# Minibinder variants against a Pseudomonas syringae periplasmic component

Target, a periplasmic component from the Pseudomonas syringae group: MKLLRPTYQRSQAATILIDWVKQGVDFSIVAANNDEMAIGAIMGLEKAGKNAKDYLVGGIDGTPDGLKLMAEGKMAVSVFQDAVGQANGAVDAALSMARGETLASPVIWVPFKLITPENRQEFE

Starting minibinder, 92 residues: MTAEEARQVAHEEIEEYYKENGLEEYLPQTLASVDEDFDDPIRLSKKAGKSEEKIDMLGVLLALLLVMLVKNPGKNVLIAFDKKGNKLKPEN

Structure prediction before any mutation:
């Protein structure tokens, strides 16, 4: 059993998907820029009377609610970014600025990994 | 569009973006990560006996997500494609 709470992003995405279904858009693949939008897209498909399992929906973040939908077969993939690496880079940049130093690099690259139904346990 | 064609599109989009934004230093690591993200789910899907159509659709989705991650971080974007990998232009 799952409980999906509405959020601003989820409601926005759901409205878009309901409208796409109403317009008769012949889509099968939905790429969302984050899991909240992907979850909202799935909610919108179901509100419009569609079975989300008939579509290929993907997001970004690897959030708990996204992984729950993945376990139900409704989310196909989510891209995970290493939040620890991002946090360490932000701390290092803040320390350099506090010491009056010029930053060596303004951008910290963070590796990303794909979460799928087959490997999702590694990210739970 | 085939999964391999989708991977190539993602490569080209990311390379162009990195070159335009002075990020070439990070390009080898980024492309290696893209290739790992394609190789594993495609290999597993083939092992599970999934159809070529389903594998190609997955490739399209992967390419879209990876390009969105790189080019549009922090935005609220939804993109729709049909099962052949054609981008759909929803009216308004």

All structures and binding outcomes described here were computed, and none was measured.

In the starting model, the binder's first strand paired with the target strand running from S28 to A32. On one side, binder helix 3 laid leucines over target I29, A31, G58 and V79. On the other, the binder's strands met target I16, W20 and F27. Binder helix 2 followed the target's C-terminal stretch past W109, F112 and L114. Each round was compared with the current lead, the best design up to then.

## Round 1: K83H and P90W

Together, K83H and P90W left predicted affinity about unchanged, and neither was kept. Binder position 83 only grazed target S28 with either side chain. The new tryptophan made less contact with target W20 than proline had, while binder K89 picked up target W20, Q23 and V25, possibly in compensation.

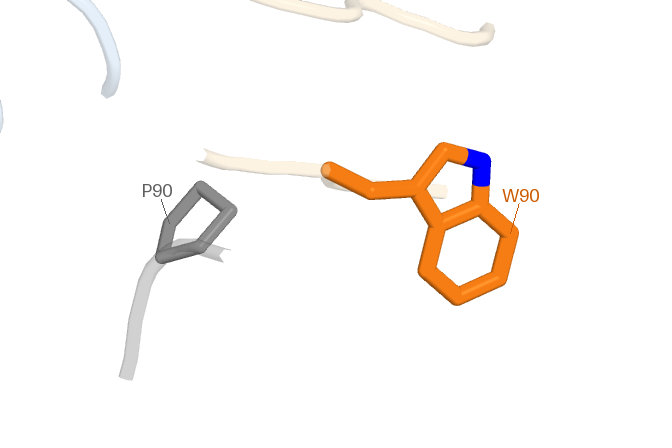
P90W with the old binder overlaid on the new pose, old side chain gray and new orange; target residues, blue in other close-ups, are too distant to appear. Each close-up shows one of several predicted models, with close polar atoms joined by dashes; a bond that most other predictions lack is treated as absent in the text.

## Round 2: K75R and I79T

The pair K75R and I79T was predicted to be neutral and was set aside. Binder position 75 still hydrogen-bonded to target N33, and position 79 to target A31. Both bonds used the binder's backbone, which probably explains why the side chains could change.

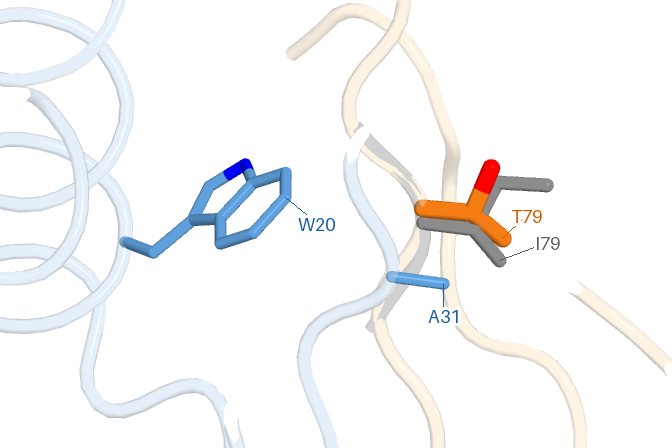
I79T with target W20 and A31.

## Round 3: P90S

Predicted affinity rose with P90S, and this variant became the current lead. Serine gave up most of proline's contact with target W20, but binder K89 settled against that ring and hydrogen-bonded to target Q23, while binder L88 reached target D26. Proline restricts the backbone, so removing it may have let the second strand sit better. Tryptophan had brought similar K89 contacts without a gain, perhaps offset by its bulk or by K83H.

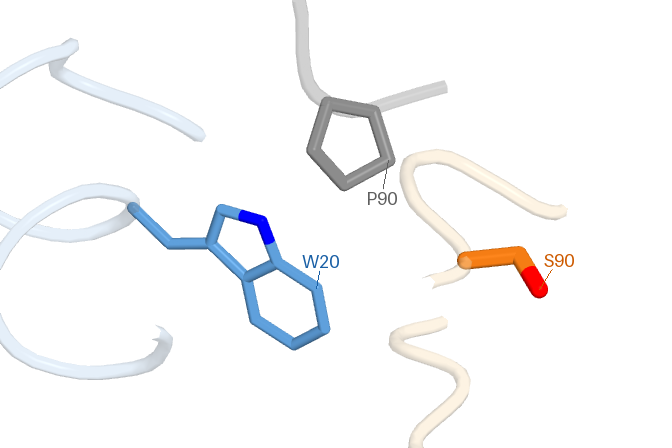
P90S beside target W20, with the old binder overlaid on the new pose.

## Round 4: A80L

Computed binding held steady with A80L, so alanine stayed. Leucine kept the contacts with target W20 and F27 and added target V30, while binder L88 lost target D26. There appeared to be room for a larger hydrophobic group, but no reward for it.

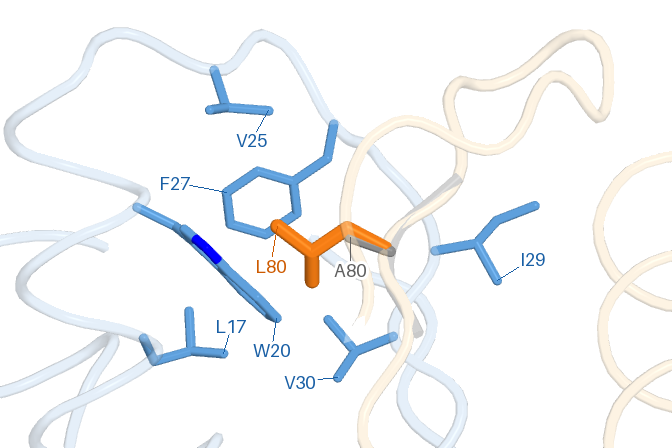
A80L among target L17, W20, V25, F27, I29 and V30.

## Round 5: L69A and E91S

L69A with E91S gave a predicted gain, and both were carried forward. Binder A69 still touched target F112 but no longer reached I60; binder S91 kept target I16 and let go of W20. Binder Y26 regained target W109, a contact lost in round 3. Smaller side chains may have eased crowding, or removing a charge beside a hydrophobic patch may have helped, but neither mutation was tested alone.

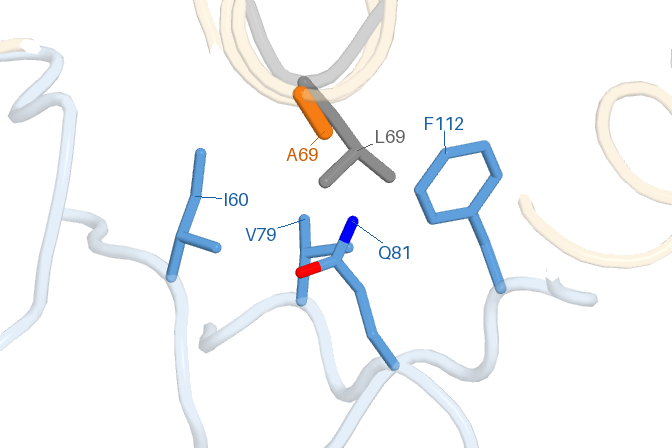
L69A with target I60, V79, Q81 and F112.

## Round 6: S90P

Restoring proline through S90P made predicted affinity fall, and serine was retained. Proline rested on target W20 and V25, where serine had only brushed W20, yet binder L23, Y26 and L88 lost target V107, W109 and D26, respectively. As in round 3, backbone freedom seemed to matter more here than direct packing.

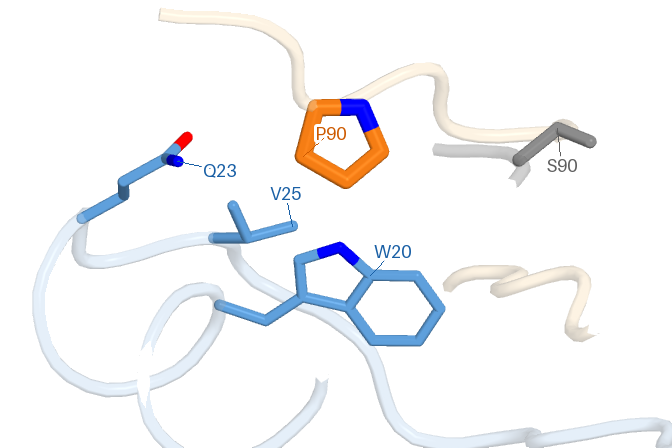
S90P near target W20, Q23 and V25, with the old binder overlaid on the new pose.

## Round 7: V77L

V77L made no appreciable difference to computed binding and was not adopted. The binder's backbone hydrogen bond with target N33 persisted, and leucine added packing against that residue. A polar asparagine probably offered little to a larger hydrophobic side chain.

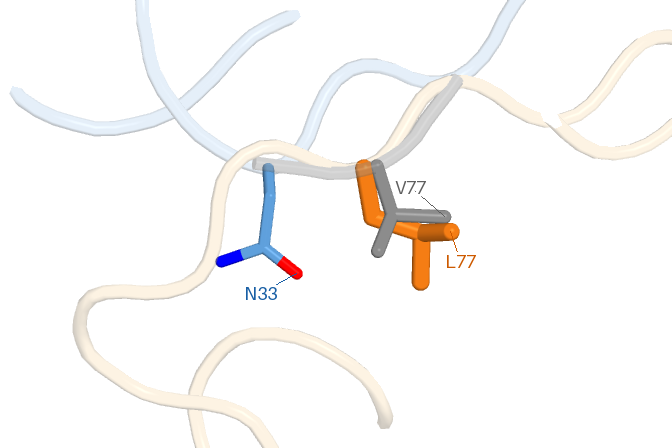
Binder V77L next to target N33.

## Round 8: N72H

The N72H mutation was predicted to be neutral, leaving the current lead in place. Histidine, like asparagine, bonded to target N33 through its backbone, an interaction that need not depend on the side chain.

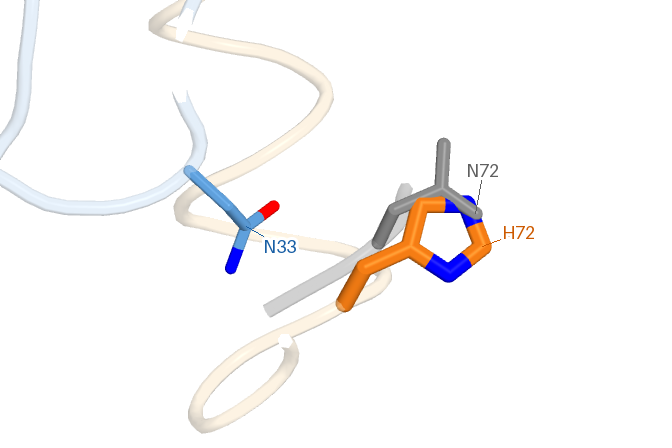
N72H alongside target N33.

## Round 9: L61Y and L78Y

Combining L61Y and L78Y caused a large predicted loss, and both were discarded. Binder L61 had nestled among target I29, A31, L56, G58 and V77, and binder L78 among target A13, I16, W20, A32 and M37. The variant could not be placed reliably, so its contacts were unknown. Tyrosine's ring and polar hydroxyl plausibly overfilled one or both hydrophobic sites.

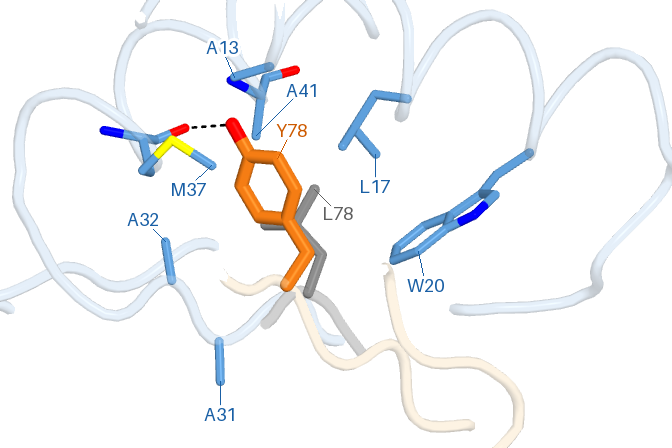
L78Y with target A13, L17, W20, A31, A32, M37 and A41.

## Round 10: Q29I

With Q29I, predicted affinity stayed level, and the current lead stood. The binder's glutamine had leaned on target W109, whereas isoleucine found no lasting partner. That suggested this particular contact with the tryptophan was dispensable.

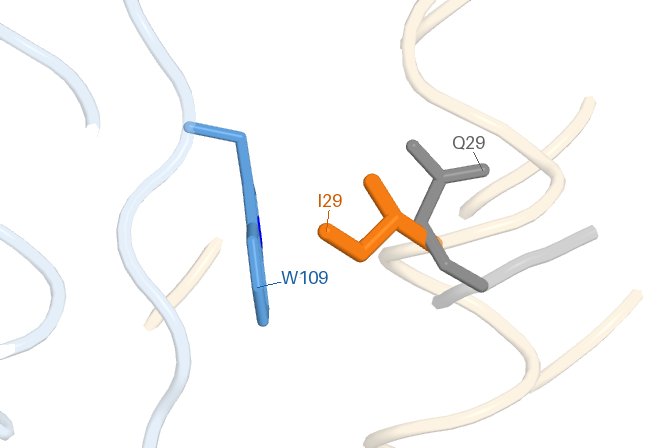
Q29I near target W109.

## Round 11: K89I

K89I brought neither a predicted gain nor a loss and was dropped. Isoleucine covered target W20 and V25 as lysine had, but could not hydrogen-bond to target Q23. Nonpolar packing may have been enough here, although a new contact between binder Y26 and target S105 could have compensated.

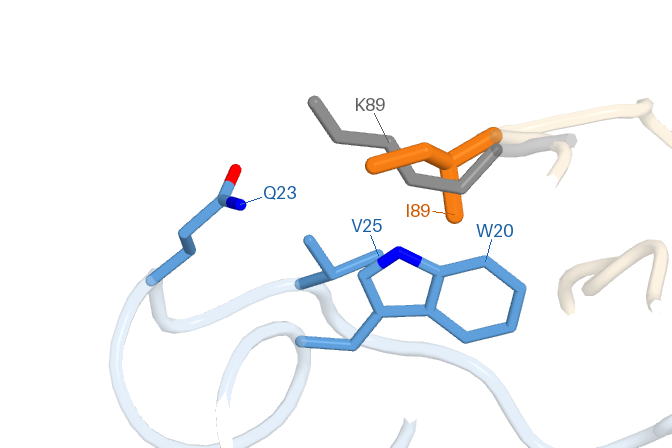
K89I with target W20, Q23 and V25.

## Round 12: L61F and D82Y

Computed binding went down sharply with L61F and D82Y, and neither was kept. No dependable model of the complex emerged. Binder D82 had only skimmed target residues 26 to 29, whereas binder L61 had sat closely against the target's strands. Since round 9 also put an aromatic ring at position 61, crowding there was the likelier cause, though neither round isolated it.

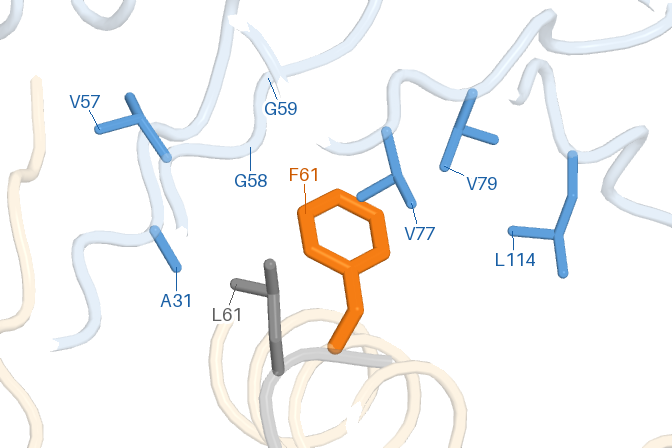
L61F among target A31, V57, G58, G59, V77, V79 and L114.

## Round 13: L88Y

L88Y was predicted to be deleterious, so leucine remained. It had lain against target V25, D26 and F27; tyrosine instead met target W20 and V25. Binder K89 lost both its packing with target W20 and its hydrogen bond to target Q23, suggesting that the ring displaced its neighbor and shifted the strand.

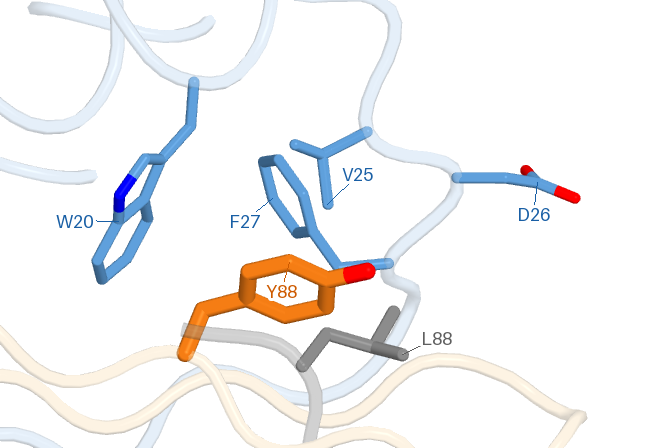
L88Y with target W20, V25, D26 and F27.

## Round 14: M68Y

Predicted affinity was much the same after M68Y, which was not carried forward. Methionine had spanned target A31, A32 and N33, while tyrosine touched only N33. Binder V77 gained packing and a backbone hydrogen bond with target N33, perhaps balancing this and the contacts lost along binder helix 2.

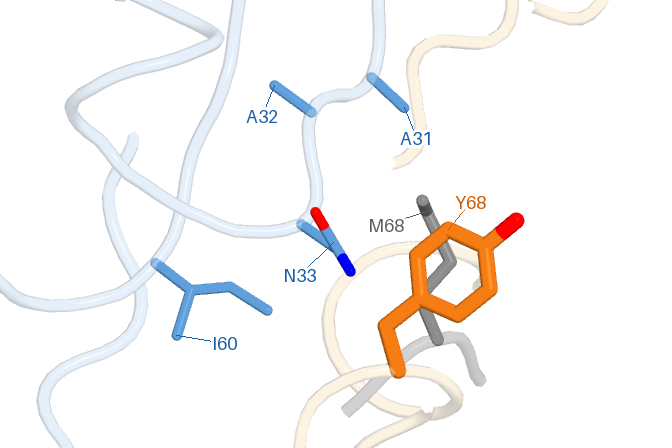
M68Y beside target A31, A32, N33 and I60.

## Round 15: V77R and S90E

V77R and S90E together had no clear effect on computed binding, and the current lead was unchanged. Binder R77 preserved the backbone bond with target N33 and also lay against it. Binder E90, like serine, hardly met target W20, consistent with position 90 needing no close side-chain contact.

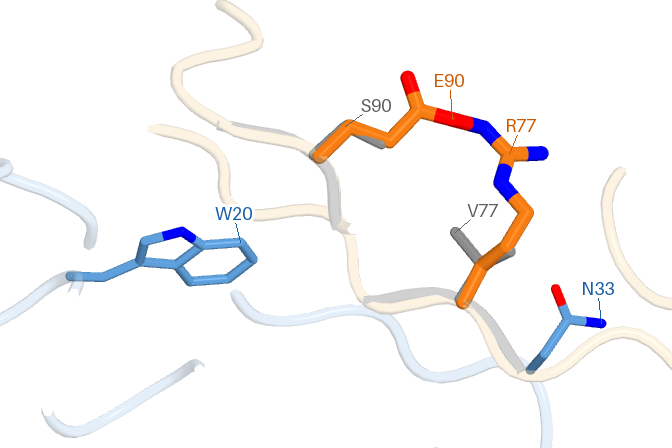
Binder V77R and S90E with target W20 and N33.

## Round 16: V70W

The prediction for V70W was neutral, and valine stayed. Tryptophan extended the contact from target F112 to W109 and P111. However, binder S33 lost its hydrogen bond to the target F112 backbone, and binder L62 and L66 parted from target L114 and V79, respectively. The ring seemed to trade old contacts for new ones.

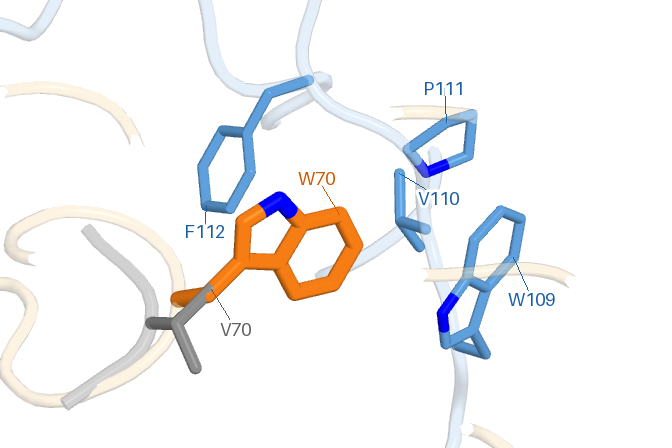
V70W with target W109, V110, P111 and F112.

## Round 17: P41L

Computed binding went up with P41L, which joined the current lead. Proline had touched target T116 in the preceding lead; leucine lay against target L114. Binder D37 gained packing with target K113 and a hydrogen bond to the target L114 backbone, and binder L44 reached target N119. Leucine probably supplied a better hydrophobic partner while relieving a proline's strain on helix 2.

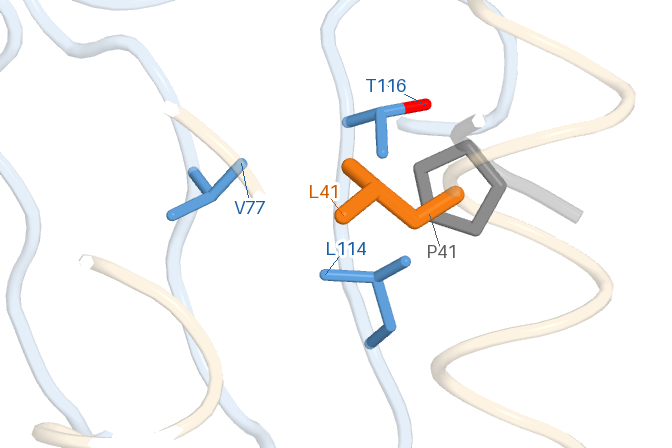
P41L near target V77, L114 and T116.

## Round 18: S33Y

S33Y left predicted affinity about where it was and was not retained. Serine's hydrogen bond to the target F112 backbone gave way to tyrosine packing against target P111, while binder Y26 and T30 lost interactions with target W109. The ring's contact with proline may have offset these losses.

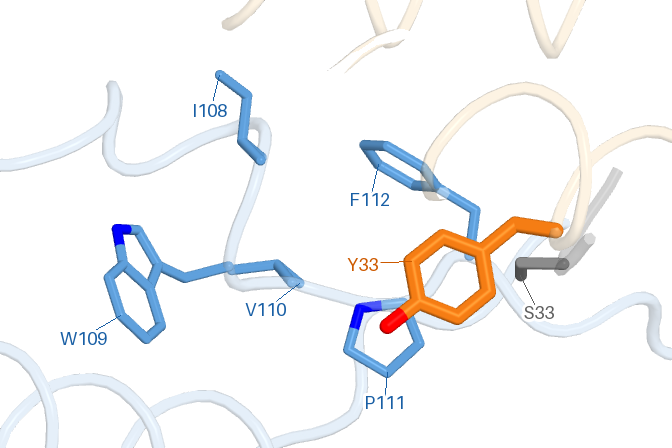
S33Y with target I108, W109, V110, P111 and F112.

## The final design and what the target favored

The best design was the round 17 variant, carrying P41L, L69A, P90S and E91S: MTAEEARQVAHEEIEEYYKENGLEEYLPQTLASVDEDFDDLIRLSKKAGKSEEKIDMLGVLLALLLVMAVKNPGKNVLIAFDKKGNKLKSSN

Its predicted binding was far better than that of the start, and its interface was modelled with confidence.

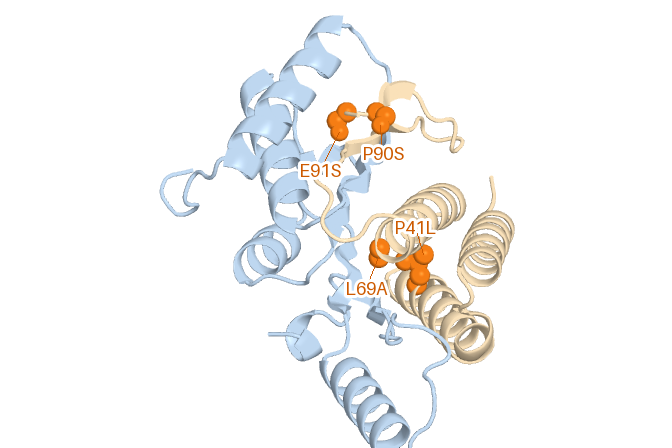
The final complex, target pale blue and binder pale orange, with side chains that differ from the start as orange spheres.

The predictions favored a binder that paired its backbone with target S28 to N33 through positions 77, 79 and 81, and flanked that pairing with hydrophobic side chains. Leucine suited binder position 61 over the target's strands, alongside L65, as well as position 78 by target I16 and W20 and position 88 by target V25 and F27. Aromatic replacements were best avoided at 61, 78 and 88, although only 88 was tested alone.

Predicted gains came from replacing prolines within the binder's helix and strand: leucine at 41, facing target L114, and serine at 90, near target W20. Small residues at binder 69 and 91 were favored as a pair. Binder positions 72, 75, 77 and 79, which bonded through the backbone, tolerated the substitutions tried, and extra bulk at 33, 68, 70 or 80 brought no predicted benefit. Overall, the models preferred well-fitted aliphatic side chains around an intact strand pairing, with no proline at binder 41 or 90.